Side-chain replacements in a nanobody directed at 8-oxo-dGTP diphosphatase

The target was 8-oxo-dGTP diphosphatase from a Planctomycetales bacterium.

Target sequence: MSEPTRIGIAVVEHHGRFLVGRRGTDASLAGKAEFPGGKALPTESPAEAARRECEEETGLPVRIAAAYPTHVEAYEHDTVELHFFACELTQPSDDPCPEPLPPFRWVTRAELAELDFPSGNRHLLRFLTAATQIRQATDSPS

Starting nanobody, numbered sequentially: DVQLQESGGGLVQAGGSLRLSCAASGSLSAFYSVGWWRQAPGKEREFVARIKRSGDTYLADSVKGRFTISIDSAENTLALQMNRLKPEDTAVYYCFANNFKKYWGQGTQVTVSS

The predicted pose of the binder on its target:
């Protein structure tokens, strides 16, 4: 059995918005939404991959704040480990939404729930959007 | 510090092709990504294409299937092959590169006549 493919994924939240892109036109799952991320190099951890890929893909440097649960997808000829990390911007900014490199953009939590992500993201998205619903209920008790 | 020089702009009829090139004063392989933006008169600068160091590419929806971005490592040049050009592709095209900083070229005019 071959070693699993380890993917590091940066979930960047800033001022209540999330950094989300779109998969390239020639890539597998073309057109679907994605968080920044990519394959871990042999010499790096998935967390290091998430940080590196975020800066390279979006132009925005981040640090790892926490880890979400890892998700494992088993395919006929490959196993993929999706490692999700909560990330924070490292550069000081008065800008509530510093401009990322295209096709990345800042989306609200409500928009996040409407975007078409690959199935491997569904548990994370359920968690992220459920927190919005809980927050809205407590913020408007009257 | 890093200089980007575009070439290959000009006037072309609709349906035609044009190839833009961008040369850098340093190695293109040292950047996280390189790419092209464009700005039409009276509009904001818009993304066209970007290629990462890994070779993965991003293309704007408006140019998908018509434009191709590539790097010639031997010549240290970034290229944008533009096919089936439309009048709405008329713009100043800017070469872009980034590492921890963002670098822009001075731009080259592309004009597509109907």
């Amino acid at each position: 059995m071959s070693e699993p493919t380890r993917i590091g994924i940066a979930v960047v939240e800033h001022h209540g918005r999330f950094l989300v892109g779109r998969r390239g036109t020639d890539a597998s799952l073309a057109g679907k939404a994605e968080f920044p991320g990519g394959k871990a190099l042999p010499t790096e951890s998935p967390a290091e991959a998430a940080r590196r890929e975020c800066e390279e893909e979006t132009g925005l440097p981040v640090r790892i704040a926490a880890a979400y649960p890892t998700h494992v997808e088993a395919y006929e000829h490959d196993t993929v480990e999706l490692h999700f990390f909560a990330c924070e911007l490292t550069q000081p900014s008065d800008d509530p939404c510093p401009e990322p490199l295209p096709p990345f953009r800042w989306v609200t939590r409500a928009e996040l729930a409407e975007l078409d992500f690959p199935s491997g993201n569904r548990h994370l998205l359920r968690f992220l959007t459920a927190a919005t619903q809980i927050r809205q209920a407590t913020d408007s008790p009257s | 510090d890093v200089q980007l020089q575009e070439s290959g702009g000009g006037l072309v009829q609709a349906g035609g092709s044009l190839r833009l090139s961008c040369a850098a004063s340093g190695s293109l392989s040292a950047f996280y990504s390189v790419g092209w933006w464009r700005q039409a008169p009276g509009k904001e600068r818009e993304f066209v294409a970007r290629i990462k160091r890994s070779g993965d590419t991003y293309l704007a929806d408006s140019v998908k299937g018509r434009f191709t971005i590539s790097i010639d490592s031997a010549e240290n040049t970034l290229a944008l092959q533009m096919n089936r050009l439309k009048p709405e592709d008329t713009a100043v095209y800017y070469c872009f590169a980034n590492n921890f900083k963002k670098y822009w070229g001075q731009g080259t005019q592309v004009t597509v006549s109907s």

All structures and effects on binding described here were computed rather than measured.

The first variant carried Y32K in CDR1, and its predicted affinity decreased. The tyrosine had rested against target E56, whereas the lysine variant could not be placed reliably on the target. Although a positive charge might seem suited to a glutamate, the aromatic surface was apparently more useful.

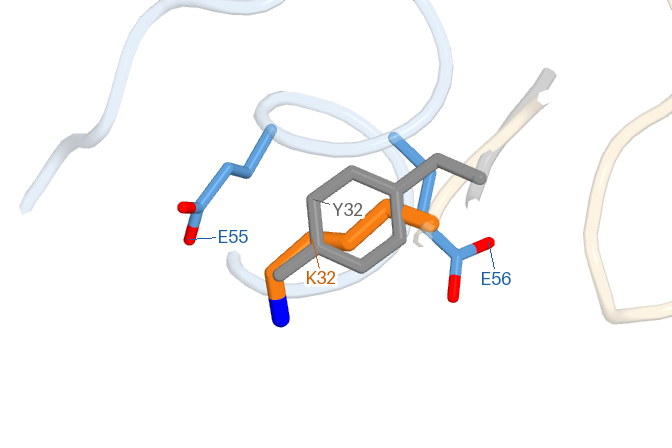
Y32K beside target E55 and E56, with the old side chain gray, the new one orange and target residues blue. The close-ups each come from a single predicted structure, whose polar contacts are dashed; the discussion ignores those that don't recur across predictions.

Y58R, in CDR2, was predicted to diminish binding greatly. The tyrosine had lain against target G24 and P103, and no dependable complex emerged with arginine. A flexible, charged chain probably substituted poorly for a ring against these loop residues.

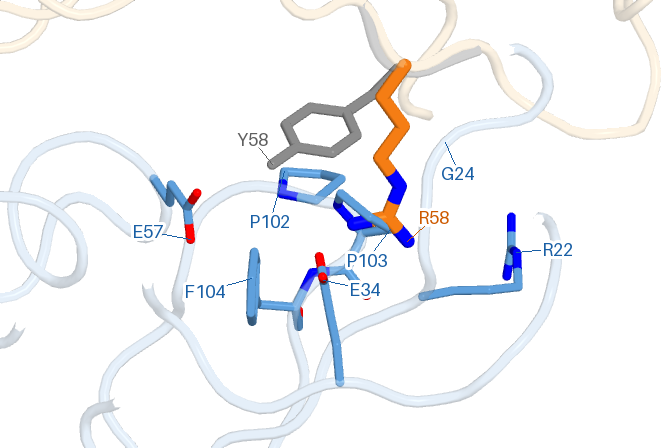
Y58R laid onto the earlier design's pose, near target G24, E34 and P103.

With R50Y, also in CDR2, the modelled interface deteriorated severely. The arginine had hydrogen-bonded to the backbone of target E57 and P102 while contacting L101. The variant's binding mode was uncertain, plausibly because a single hydroxyl cannot bridge backbone carbonyls as a guanidinium group can.

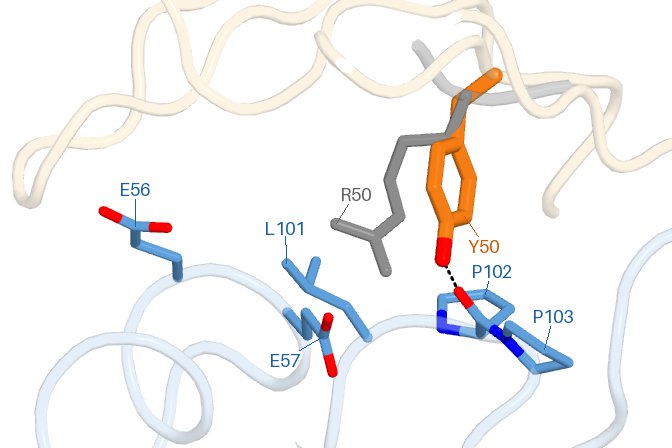
R50Y with target E57, L101 and P102.

Y58W increased predicted affinity and became the current lead. Where tyrosine had met target G24 and P103, tryptophan contacted E57, P103 and F104 and hydrogen-bonded to the backbone of R22. The larger ring appeared to cover more of the site while supplying a polar anchor.

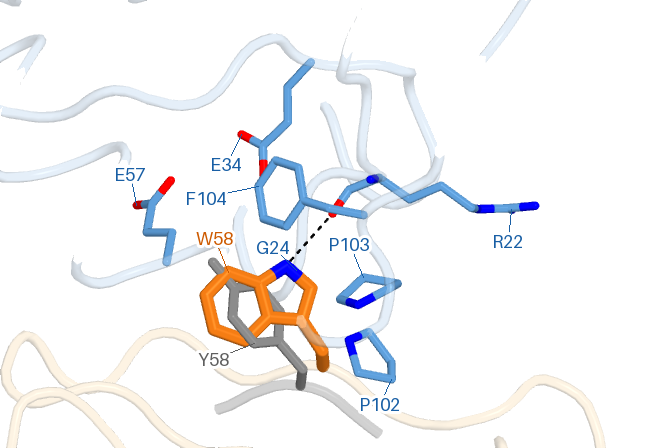
Y58W among target R22, E57, P103 and F104.

R50S/R53H/F100A, spanning CDR2 and CDR3, was predicted to be highly damaging and gave no credible binding mode. It removed the backbone hydrogen bonds of binder R50 and a salt bridge between binder R53 and target E56, while binder F100 had made no consistent contact. The arginines were the likelier losses, although the effects could not be separated.

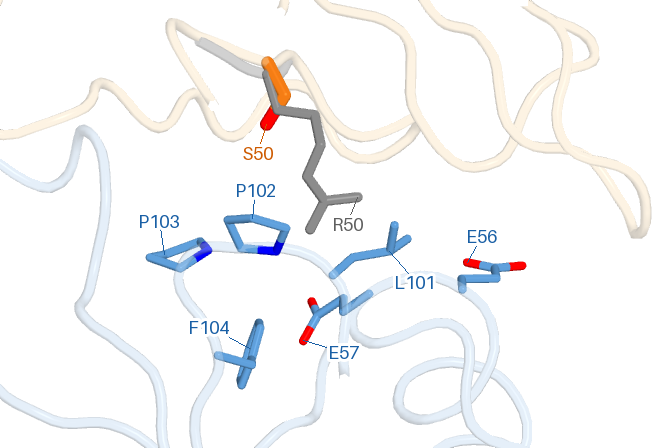
R50S laid onto the earlier design's pose, near target E57, L101 and P102.

The modelled interface improved with N98F in CDR3. Asparagine had only grazed target E56 and L101, but phenylalanine settled against G59 and L101, presumably burying more nonpolar surface. Framework residue F47 also gained contact with target P103, and binder W58 exchanged its hydrogen bond to the target R22 backbone for one to E34. This variant became the current lead.

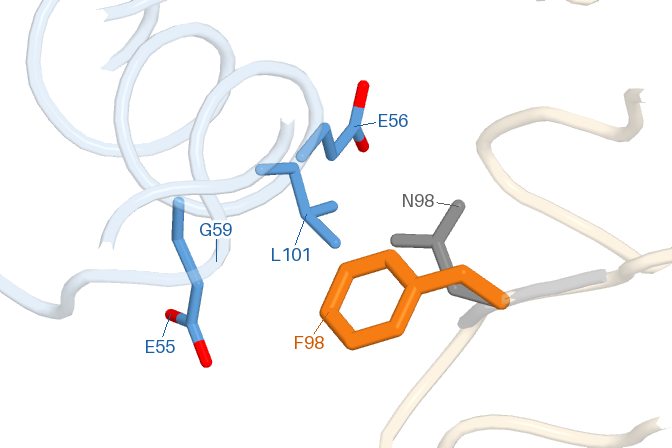
N98F near target E56, G59 and L101.

Predicted affinity decreased sharply with W58F. The smaller ring contacted target G24 and P103, giving up the hydrogen bond to E34 and the packing against E57 and F104. Binder F47 and K52 also lost packing against target P103 and E57, respectively. Aromatic character alone therefore seemed insufficient here.

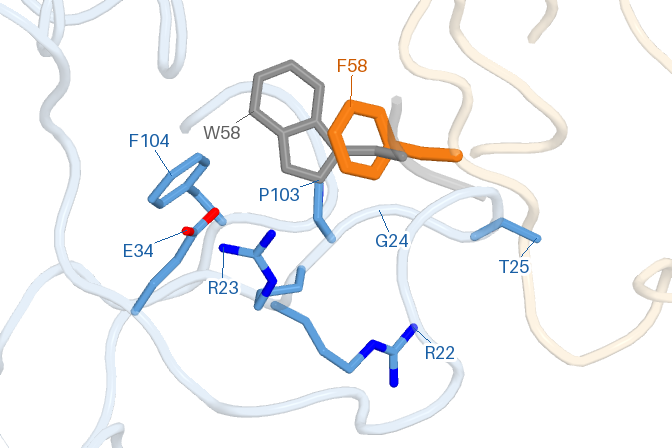
W58F with target G24, E34, P103 and F104.

Y32F/K52Y/L59R, in CDR1 and CDR2, was predicted to diminish binding severely. In the current lead, binder Y32 contacted target E56, binder K52 formed salt bridges with target E53 and E57, and binder L59 brushed target G24. The variant's placement was unreliable, and no single replacement could be held responsible.

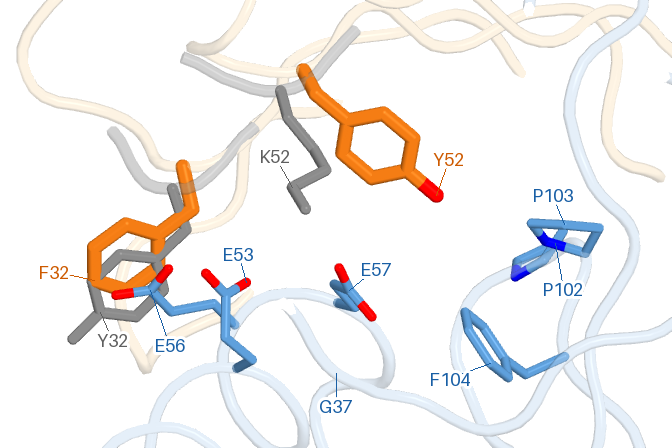
K52Y and Y32F near target E53, E56 and E57.

K52S alone lowered predicted affinity. Serine scarcely reached target E57, and both salt bridges of the lysine disappeared. New contacts formed between binder Y32 and target E55, binder R53 and target E56, and binder S54 and target E53, but they apparently did not compensate.

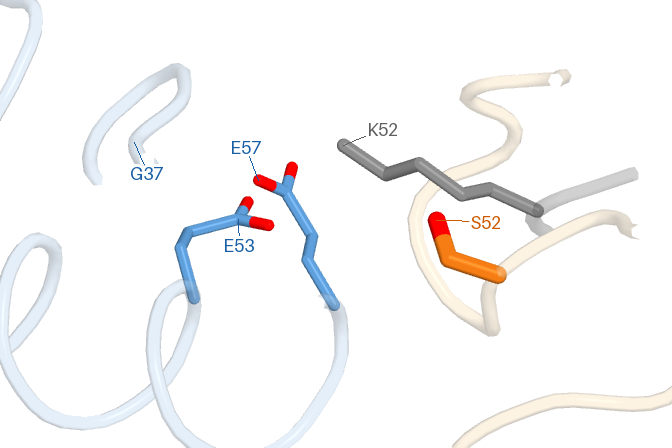
K52S beside target G37, E53 and E57.

The modelled interface deteriorated markedly with K52H/W58R/F96M, leaving no trustworthy complex. The replacements removed the lysine that paired with target E53 and E57 and the tryptophan that bonded to target E34, while F96, in CDR3, had only marginal contact with target L101. Arginine at position 58 had already fared poorly alone, making it a plausible contributor.

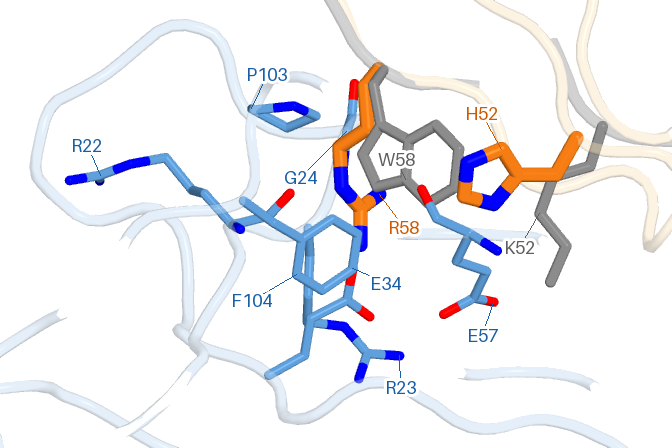
W58R and K52H laid onto the earlier design's pose, near target E34, E57 and F104.

T57Q/W58V/L59Q, three adjacent CDR2 replacements, was predicted to be very damaging, and the binding mode was unresolved. Binder T57 and L59 had merely skimmed target G24. Valine could offer neither the reach nor the hydrogen bond of tryptophan, a likely explanation, though untested in isolation.

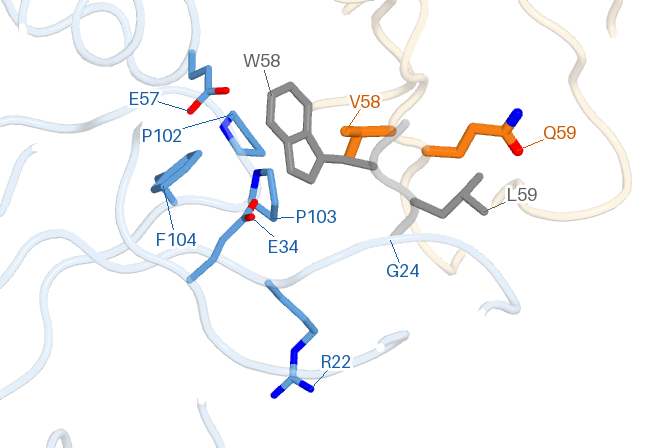
W58V and L59Q near target G24, E34, P103 and F104.

F96M by itself was predicted to be tolerated, with essentially no change, and the current lead was kept. Both hydrophobic side chains made only slight contact with target L101, suggesting that little depended on the ring.

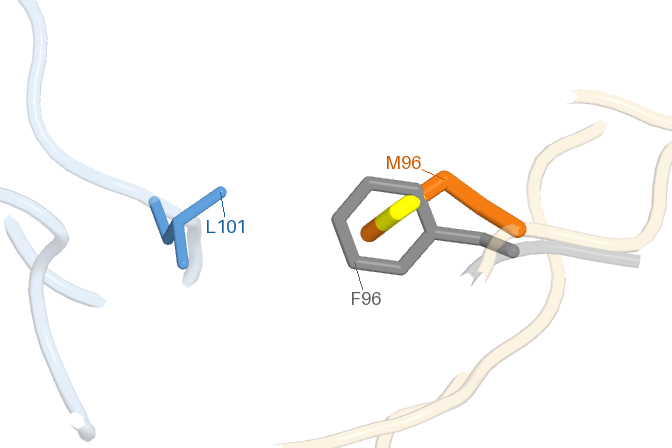
F96M beside target L101.

K52S/D56N/F100G was predicted to boost binding and became the current lead. S52 again forfeited the salt bridges, and binder Y32, R53 and S54 gained the same contacts as with K52S alone. In CDR2, D56 had lacked a stable partner, whereas N56 hydrogen-bonded to target E57; position 100 made no steady contact before or after. Since K52S alone had been unfavorable, the gain presumably required one or both additional replacements. A neutral amide may have suited the acidic target helix better than aspartate, but an indirect effect of glycine on CDR3 could not be excluded.

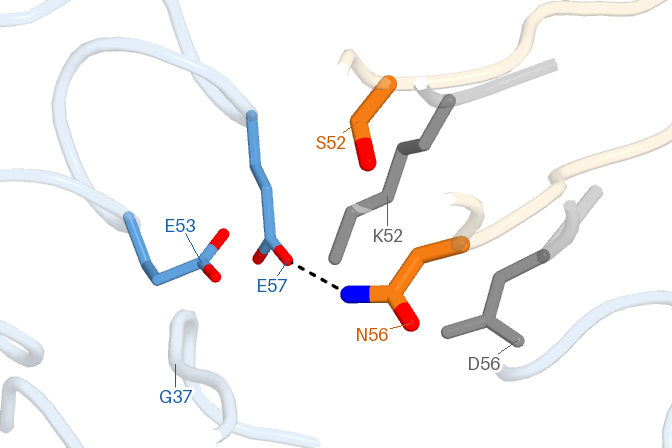
K52S and D56N near target G37, E53 and E57.

Y32Q/S54R/F98Y, touching all three CDRs, caused a large decrease in predicted affinity. Binder Q32 retained contact with target E55 and E56, and binder Y98 kept its packing against target G59 and L101 while adding a hydrogen bond to the G59 backbone. Binder R54, however, lost the serine's hydrogen bond to target E53, contacting L41 and approaching the positively charged target R52. Repulsion was a reasonable, though unisolated, explanation.

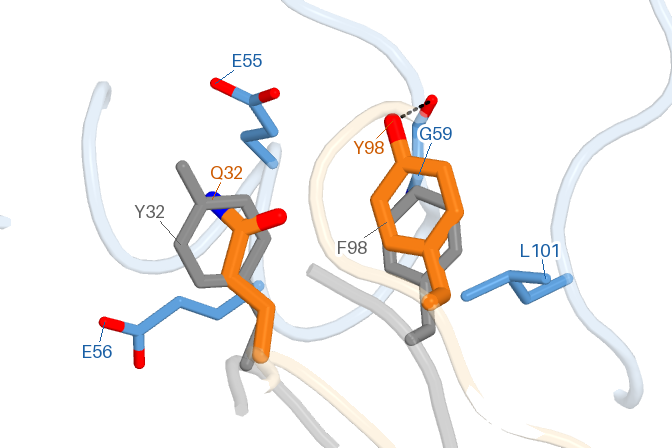
F98Y and Y32Q with target E55, E56, G59 and L101.

Restoring tyrosine with W58Y was predicted to diminish binding. The ring still contacted target E57, P103 and F104, but hydrogen-bonded to E57 instead of E34. Binder S52 and N56 also gained contacts with target E57, apparently without offsetting the loss of the larger indole and its bond to E34.

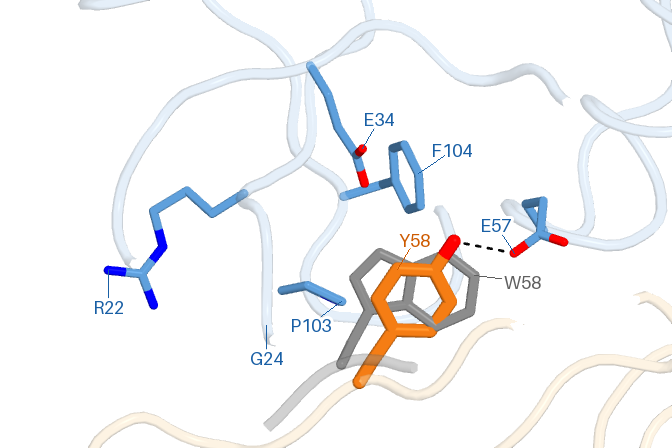
W58Y among target E34, E57, P103 and F104.

The best design overall combined K52S/D56N/Y58W/N98F/F100G. It had a confidently modelled interface and a predicted affinity far above that of the starting nanobody.

Final sequence: DVQLQESGGGLVQAGGSLRLSCAASGSLSAFYSVGWWRQAPGKEREFVARISRSGNTWLADSVKGRFTISIDSAENTLALQMNRLKPEDTAVYYCFAFNGKKYWGQGTQVTVSS

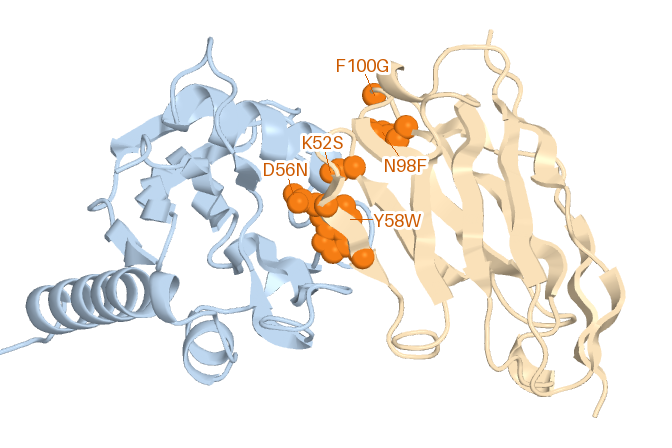
The whole final complex, with the target pale blue, the binder pale orange and side chains that differ from the start as orange spheres.

Taken together, the predictions favored hydrophobic cover for the target loop from L101 to F104, supplied by framework W37 and F47 and by W58 and F98. Tryptophan was the best residue tried at position 58, probably because it joined broad packing to a hydrogen bond with target E34. Phenylalanine outperformed asparagine at position 98, while position 96 accepted phenylalanine or methionine. Arginine at position 50 appeared to anchor the target backbone at E57 and P102.

Along the target's acidic helix, the models favored binder Y32 against E55 and E56, binder R53 paired with E56, and the small neutral binder residues S54 and N56 bonded to E53 and E57. Binder D61 provided a salt bridge to target R22. The predictions argued against replacing binder R50 or W58, against shortening binder K52 without accompanying replacements, and against adding positive charge indiscriminately, as with lysine at position 32 or, less certainly, arginine at position 54.